# Side-chain swaps in a minibinder against a nuclear transport factor 2 family protein

The target, a nuclear transport factor 2 family protein from Rhodobacterales: MEMVELVGSRDCGNSPKNKFVQEVAAAVESGQANPKDFSEDVTWENSSEGPIDGKTAVLAKIEEREEALFIKVEHAISHGKVGAASGTTKLADGREIRFSHVFEFNTAKADCVLAIKSFC

The starting design, an 85-residue minibinder: SLSAAERVKLFQERIEARLKALEESGIVSKEGVKRTRDRAYYLRDGFSLPVNIAEPAGSPEMMEEIVRLLLDQLDEIFEEALANN

The site lies mostly on the target's β-strands, where I77, V82, A84, V102 and F119 form a hydrophobic surface accompanied by H79 and the charged K81, E104 and K117. On the binder's helix 2, Y42 and G46 make backbone hydrogen bonds to target H79, while P50 and I53 rest against target I77. Helix 3 lays M62, I66, L69 and L70 across the hydrophobic surface, and its E65 and E76 form salt bridges with target K117 and K81, respectively.

Every structure and outcome here reflects how a prediction model sees the interface, and none is a laboratory measurement. Each candidate carries swaps in the binder and is compared with the current lead, the best design so far.

## 1. Position 70

Swapping L to S at position 70 is predicted to impair binding. The leucine, on helix 3, sits against target V82, whereas serine finds no lasting partner. Binder I66 also loses touch with that valine, and binder G46 loses its hydrogen bond to target H79. A small polar side chain probably leaves this hydrophobic patch poorly covered. The starting design remains the current lead.

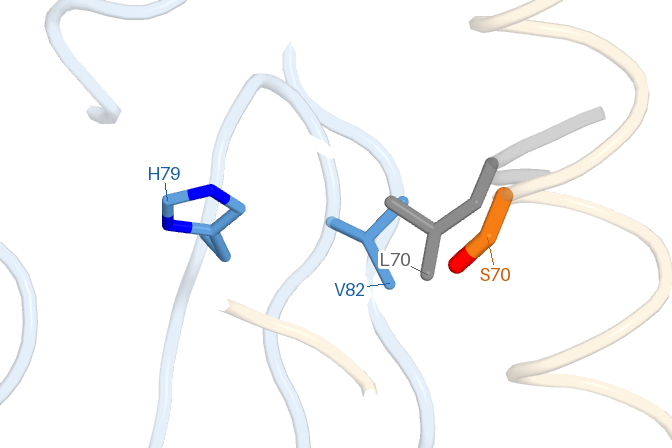
L to S at position 70, with the old side chain in gray, the new one in orange, and target H79 and V82 in blue. Dashes in these pictures mark polar contacts in a single prediction; the text goes by what most predictions agree on, which may be fewer bonds.

## 2. Position 50

With P to L at position 50, the modelled interface deteriorates sharply. The helix 2 proline lies against target I77, but the leucine candidate cannot be placed reliably on the target, so its contacts are unknown. Proline is compact and can bend a helix, and either property may matter here. P50 stays.

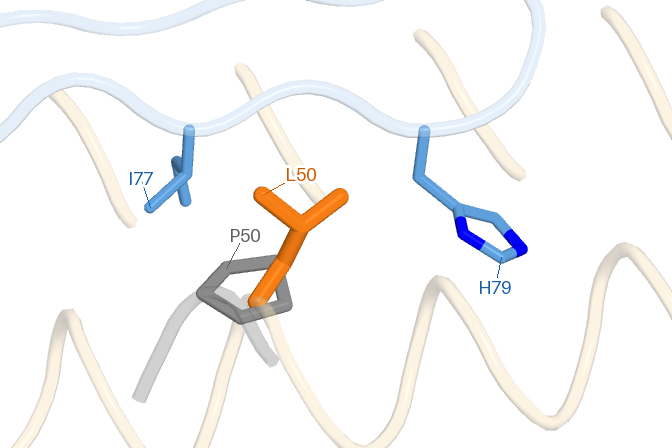
P to L at position 50 near target I77 and H79, with the candidate laid onto the earlier design's pose.

## 3. Positions 53 and 70

This candidate combines I to N at position 53 with L to F at position 70 and is far inferior by the score. In the current lead, these residues meet target I77 and V82, respectively. After the swaps, no trustworthy arrangement of the complex emerges. Asparagine may give up hydrophobic contact and phenylalanine may be too bulky, but their effects cannot be separated. Neither is kept.

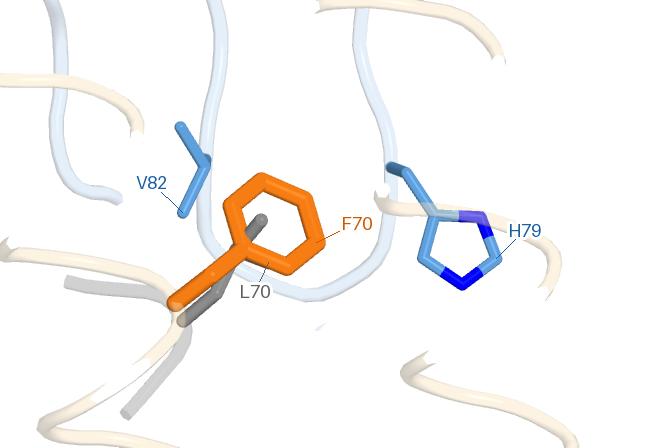
L to F at position 70, beside target H79 and V82.

## 4. Positions 42 and 70

Together, Y to T at position 42 and L to M at position 70 are predicted to impair binding. The tyrosine on helix 2 leans against target H79 and hydrogen-bonds to it through the backbone, while the shorter threonine only grazes it. Methionine preserves the contact with target V82 and also reaches H79. Losing the tyrosine's interactions is a plausible cause, although methionine may have its own cost. Both swaps are dropped.

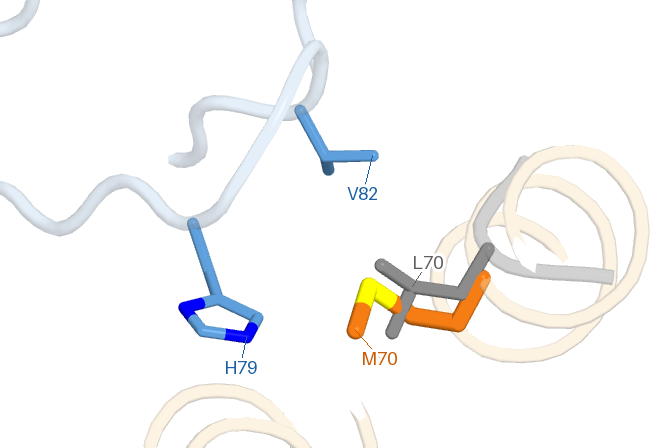
L to M at position 70, with target H79 and V82.

## 5. Position 72

The modelled interface improves with D to K at position 72. The aspartate on helix 3 has no consistent contact with the target, whereas lysine forms a salt bridge with target E104. Its greater reach and positive charge likely explain the gain. Elsewhere, binder Q73 now meets target G80, binder I66 leaves target V82, and binder E76 comes close to target E104, a pairing of like charges that the lysine may help offset. This candidate becomes the current lead.

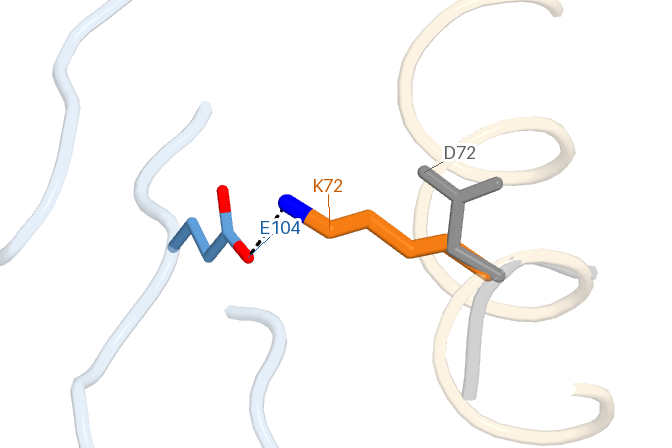
D to K at position 72, next to target E104.

## 6. Positions 57 and 72

A candidate carrying A to T at position 57 and K to D at position 72 is inferior by the score. The alanine on helix 2 brushes target H75, S86, R98 and S100, and threonine settles against H75. Aspartate, however, gives up the salt bridge to target E104, and binder Q73 parts from target G80. Since this reverses the swap in candidate 5, the lost lysine is the likely cause, and threonine's own effect is unclear. The current lead keeps A57 and K72.

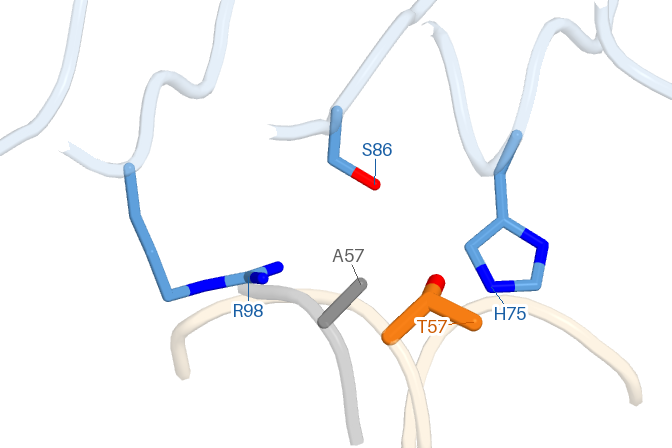
A to T at position 57, among target H75, S86 and R98.

## 7. Positions 71 and 73

Swapping L to M at position 71 and Q to N at position 73 is predicted to improve binding greatly. Both lie on helix 3, and neither leucine nor methionine at 71 steadily engages the target. Like the longer glutamine, asparagine touches target K81 and hydrogen-bonds to its backbone, though it loses the contact with target G80. Binder P50 now rests against target H79, and binder K72 lies more snugly along target E104.

The binder may be seated a little differently, but these modest changes do not readily explain so large a gain, and neither swap can be credited alone. Both pass into the new current lead.

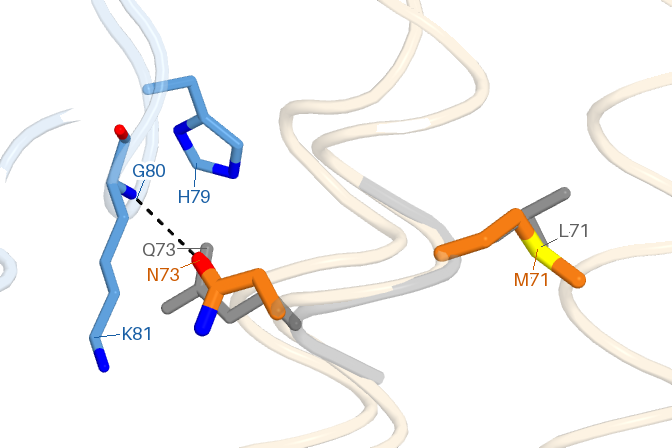
Q to N at position 73 and L to M at position 71, with target H79, G80 and K81.

## 8. Positions 27 and 53

With I to K at position 27 and I to L at position 53, the modelled interface fares about the same. Position 27 lies in a binder loop and has no regular target partner in either form. At 53, leucine retains isoleucine's contacts with target H75 and I77 and adds A84. The position appears to accept a similar hydrophobic side chain, though the added contact brings no evident benefit. Neither swap is adopted.

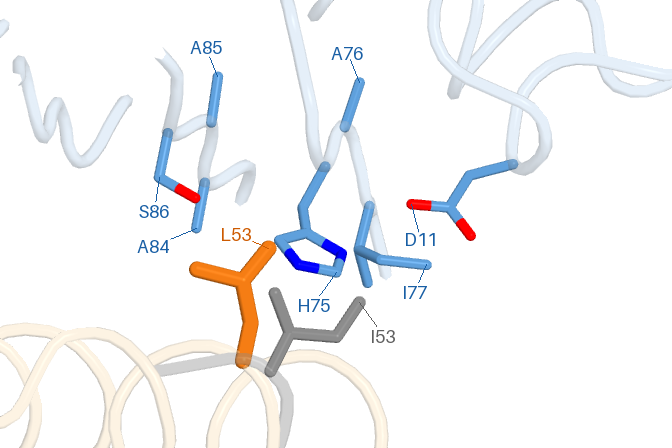
I to L at position 53, with target residues including H75, I77 and A84.

## 9. Position 50

Made in the current lead, P to L at position 50 gives a candidate that is far inferior by the score. The proline here lies against target H79, and with leucine the binder's placement becomes uncertain. The same result in candidate 2 suggests a problem of local shape that the helix 3 swaps do not relieve. Proline is retained.

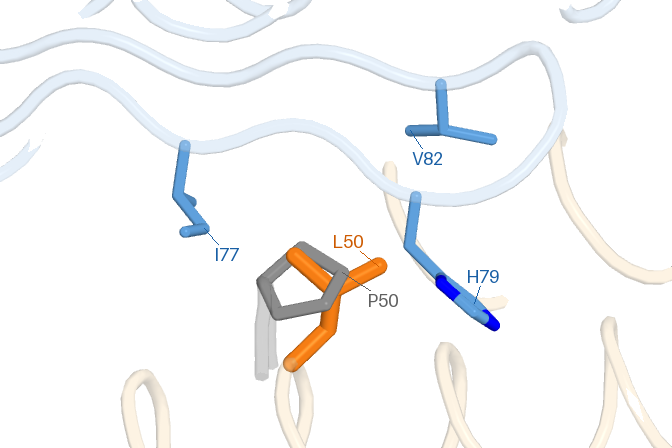
P to L at position 50, overlaid on the earlier design's pose beside target I77, H79 and V82.

## 10. Positions 49 and 50

Pairing L to E at position 49 with P to L at position 50 is predicted to impair binding severely. In the current lead, L49 on helix 2 skims target I77 and P50 meets target H79. The candidate has no dependable pose to compare. Leucine at 50 produces such a result alone, so little can be learned about the glutamate. The pair is discarded.

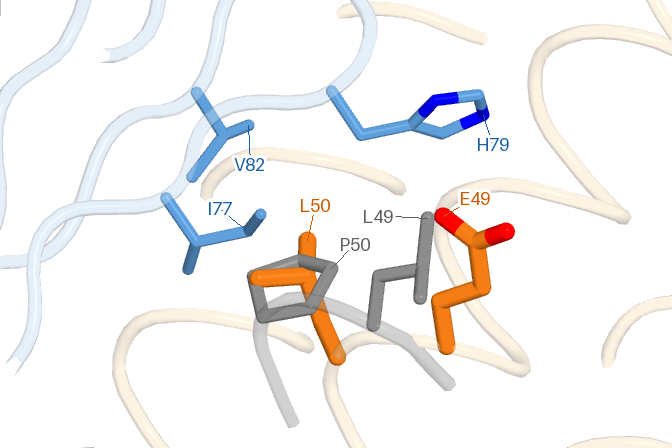
P to L at position 50 and L to E at position 49, laid onto the earlier design's pose with target I77, H79 and V82.

## 11. Position 49

When L to E at position 49 is the only swap, the modelled interface deteriorates. Leucine's light touch on target I77 disappears, and glutamate establishes nothing in its place. Binder P50 loses target H79, while binder P56 gains target H75. A charge beside the hydrophobic surface may shift helix 2, which would explain why so marginal a position matters. L49 stays.

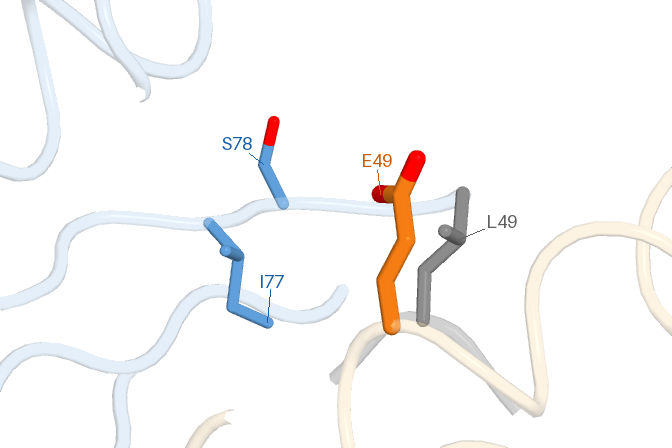
L to E at position 49, near target I77 and S78.

## 12. Position 2

Swapping L to K at position 2 leaves predicted binding essentially unchanged. Neither side chain at this binder loop position maintains contact with the target, which probably explains why the new charge is tolerated. The current lead stands.

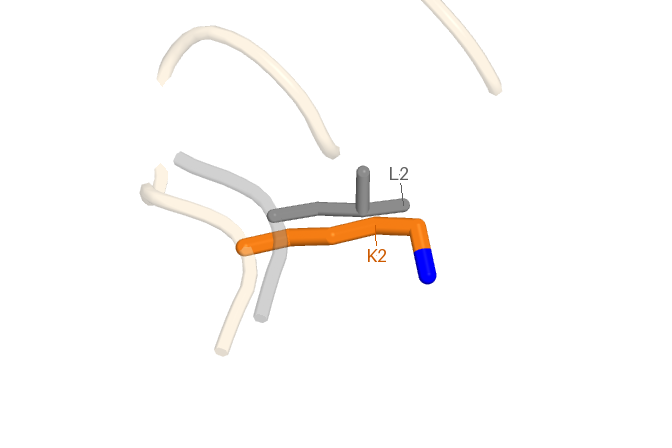
L to K at position 2, with no target residue close enough to draw.

## 13. Positions 49 and 57

The candidate with L to E at position 49 and A to L at position 57 is inferior by the score. Glutamate again forfeits the faint contact with target I77. In the current lead, A57 makes a backbone hydrogen bond to target S100. Leucine instead lies against target H75, which binder I53 no longer contacts. The glutamate alone could account for the decline, as candidate 11 shows, and leucine does not rescue it. Neither is carried forward.

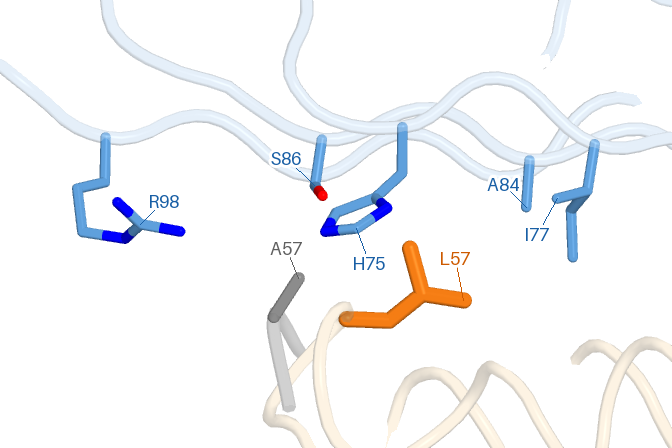
A to L at position 57, with target H75, I77, A84, S86 and R98.

## 14. Positions 47 and 61

With F to E at position 47 and E to Q at position 61, the modelled interface deteriorates greatly. Direct contacts hardly change: residue 47 on helix 2 still grazes target H79, and residue 61 on helix 3 still meets target F119. Elsewhere, binder G46 loses its hydrogen bond to target H79, and binder K72 fits less closely against target E104. Phenylalanine might support the binder's own structure, but the contacts do not establish which swap is responsible. Both are set aside.

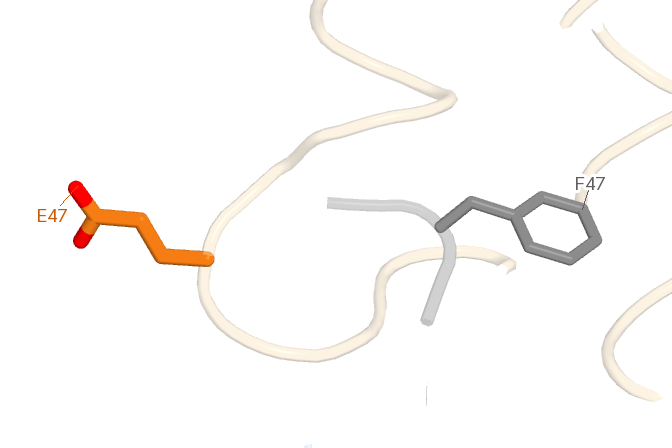
F to E at position 47, with the old binder laid onto the new pose and no target residue near enough to draw.

## 15. Position 70

Exchanging L to I at position 70 is predicted to impair binding. Leucine sits against target V82, but isoleucine scarcely reaches it, and binder K72 loses its close fit against target E104. The two side chains are equal in size, but isoleucine branches nearer the backbone. Shape therefore seems to matter here as well as hydrophobicity. L70 remains.

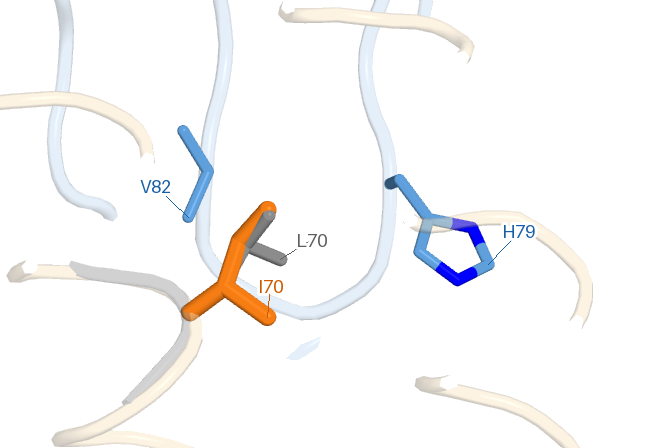
L to I at position 70, alongside target H79 and V82.

## 16. Positions 43 and 72

Combining L to Y at position 43 with K to I at position 72 yields a candidate far inferior by the score. Tyrosine on helix 2 keeps leucine's backbone hydrogen bond to target H79 and also leans against that residue. Isoleucine loses the lysine's close contact and salt bridge with target E104.

The surrounding contacts rearrange: binder F47 and L70 settle against target H79 and binder A54 meets target I77, while binder Y42 and G46 lose their hold on target H79. Both the missing charge pair and the broken hydrogen bonds may contribute, so neither swap can be blamed alone. The current lead is unchanged.

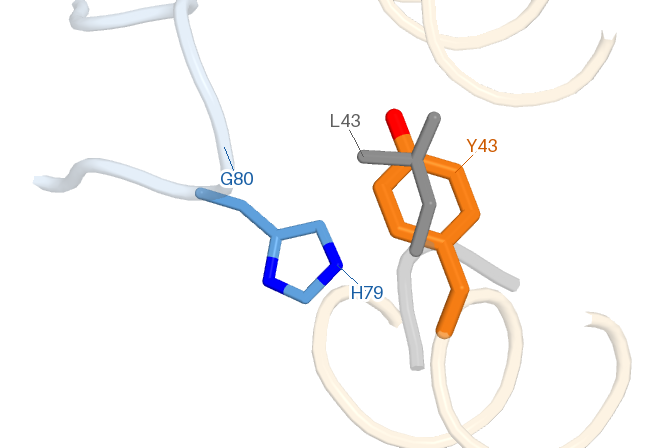
L to Y at position 43, beside target H79 and G80.

## What the target wants from a binder

The best design is candidate 7, which carries L to M at position 71, D to K at position 72 and Q to N at position 73. It is far superior to the starting design by the score, and its interface is predicted with confidence.

Its sequence: SLSAAERVKLFQERIEARLKALEESGIVSKEGVKRTRDRAYYLRDGFSLPVNIAEPAGSPEMMEEIVRLLMKNLDEIFEEALANN

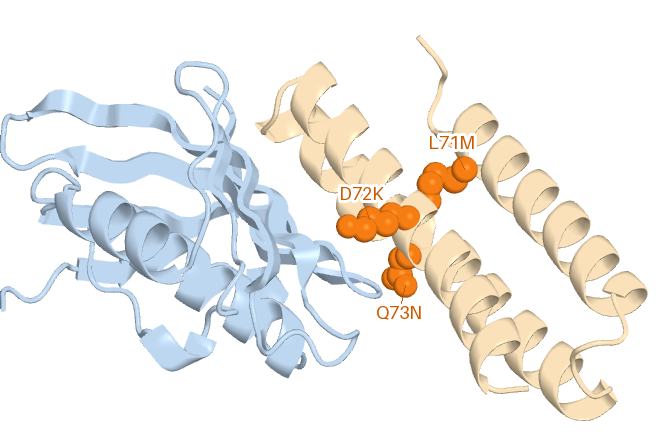
The whole final complex, with the target in pale blue, the binder in pale orange, and side chains that differ from the start as orange spheres.

The predictions favor hydrophobic cover for the target's strands, with binder M62 against target V102 and F119, binder I66 against V102, and binder L69 and L70 against target V82. Leucine is the preferred residue among those tried at 70, where serine and isoleucine are each inferior and methionine and phenylalanine appear only in inferior pairs.

Around this patch, they favor complementary charges: binder E65 with target K117, binder E76 with target K81, and binder K72 with target E104. That lysine is the only gain traced to a single swap. Binder N73 offers a hydrogen bond to the backbone of target K81, but its predicted benefit is known only in combination with M71.

On helix 2, the favored design has backbone hydrogen bonds from Y42, L43 and G46 to target H79, and from A57 to target S100. It keeps proline at 50 and an aliphatic side chain at 53, against target H75 and I77. The predictions argue against leucine at 50, glutamate at 49 and removal of the lysine at 72. Paired swaps also suggest caution at binder positions 42, 43 and 47, around target H79, whereas binder loop positions 2 and 27 appear to accept lysine with little effect.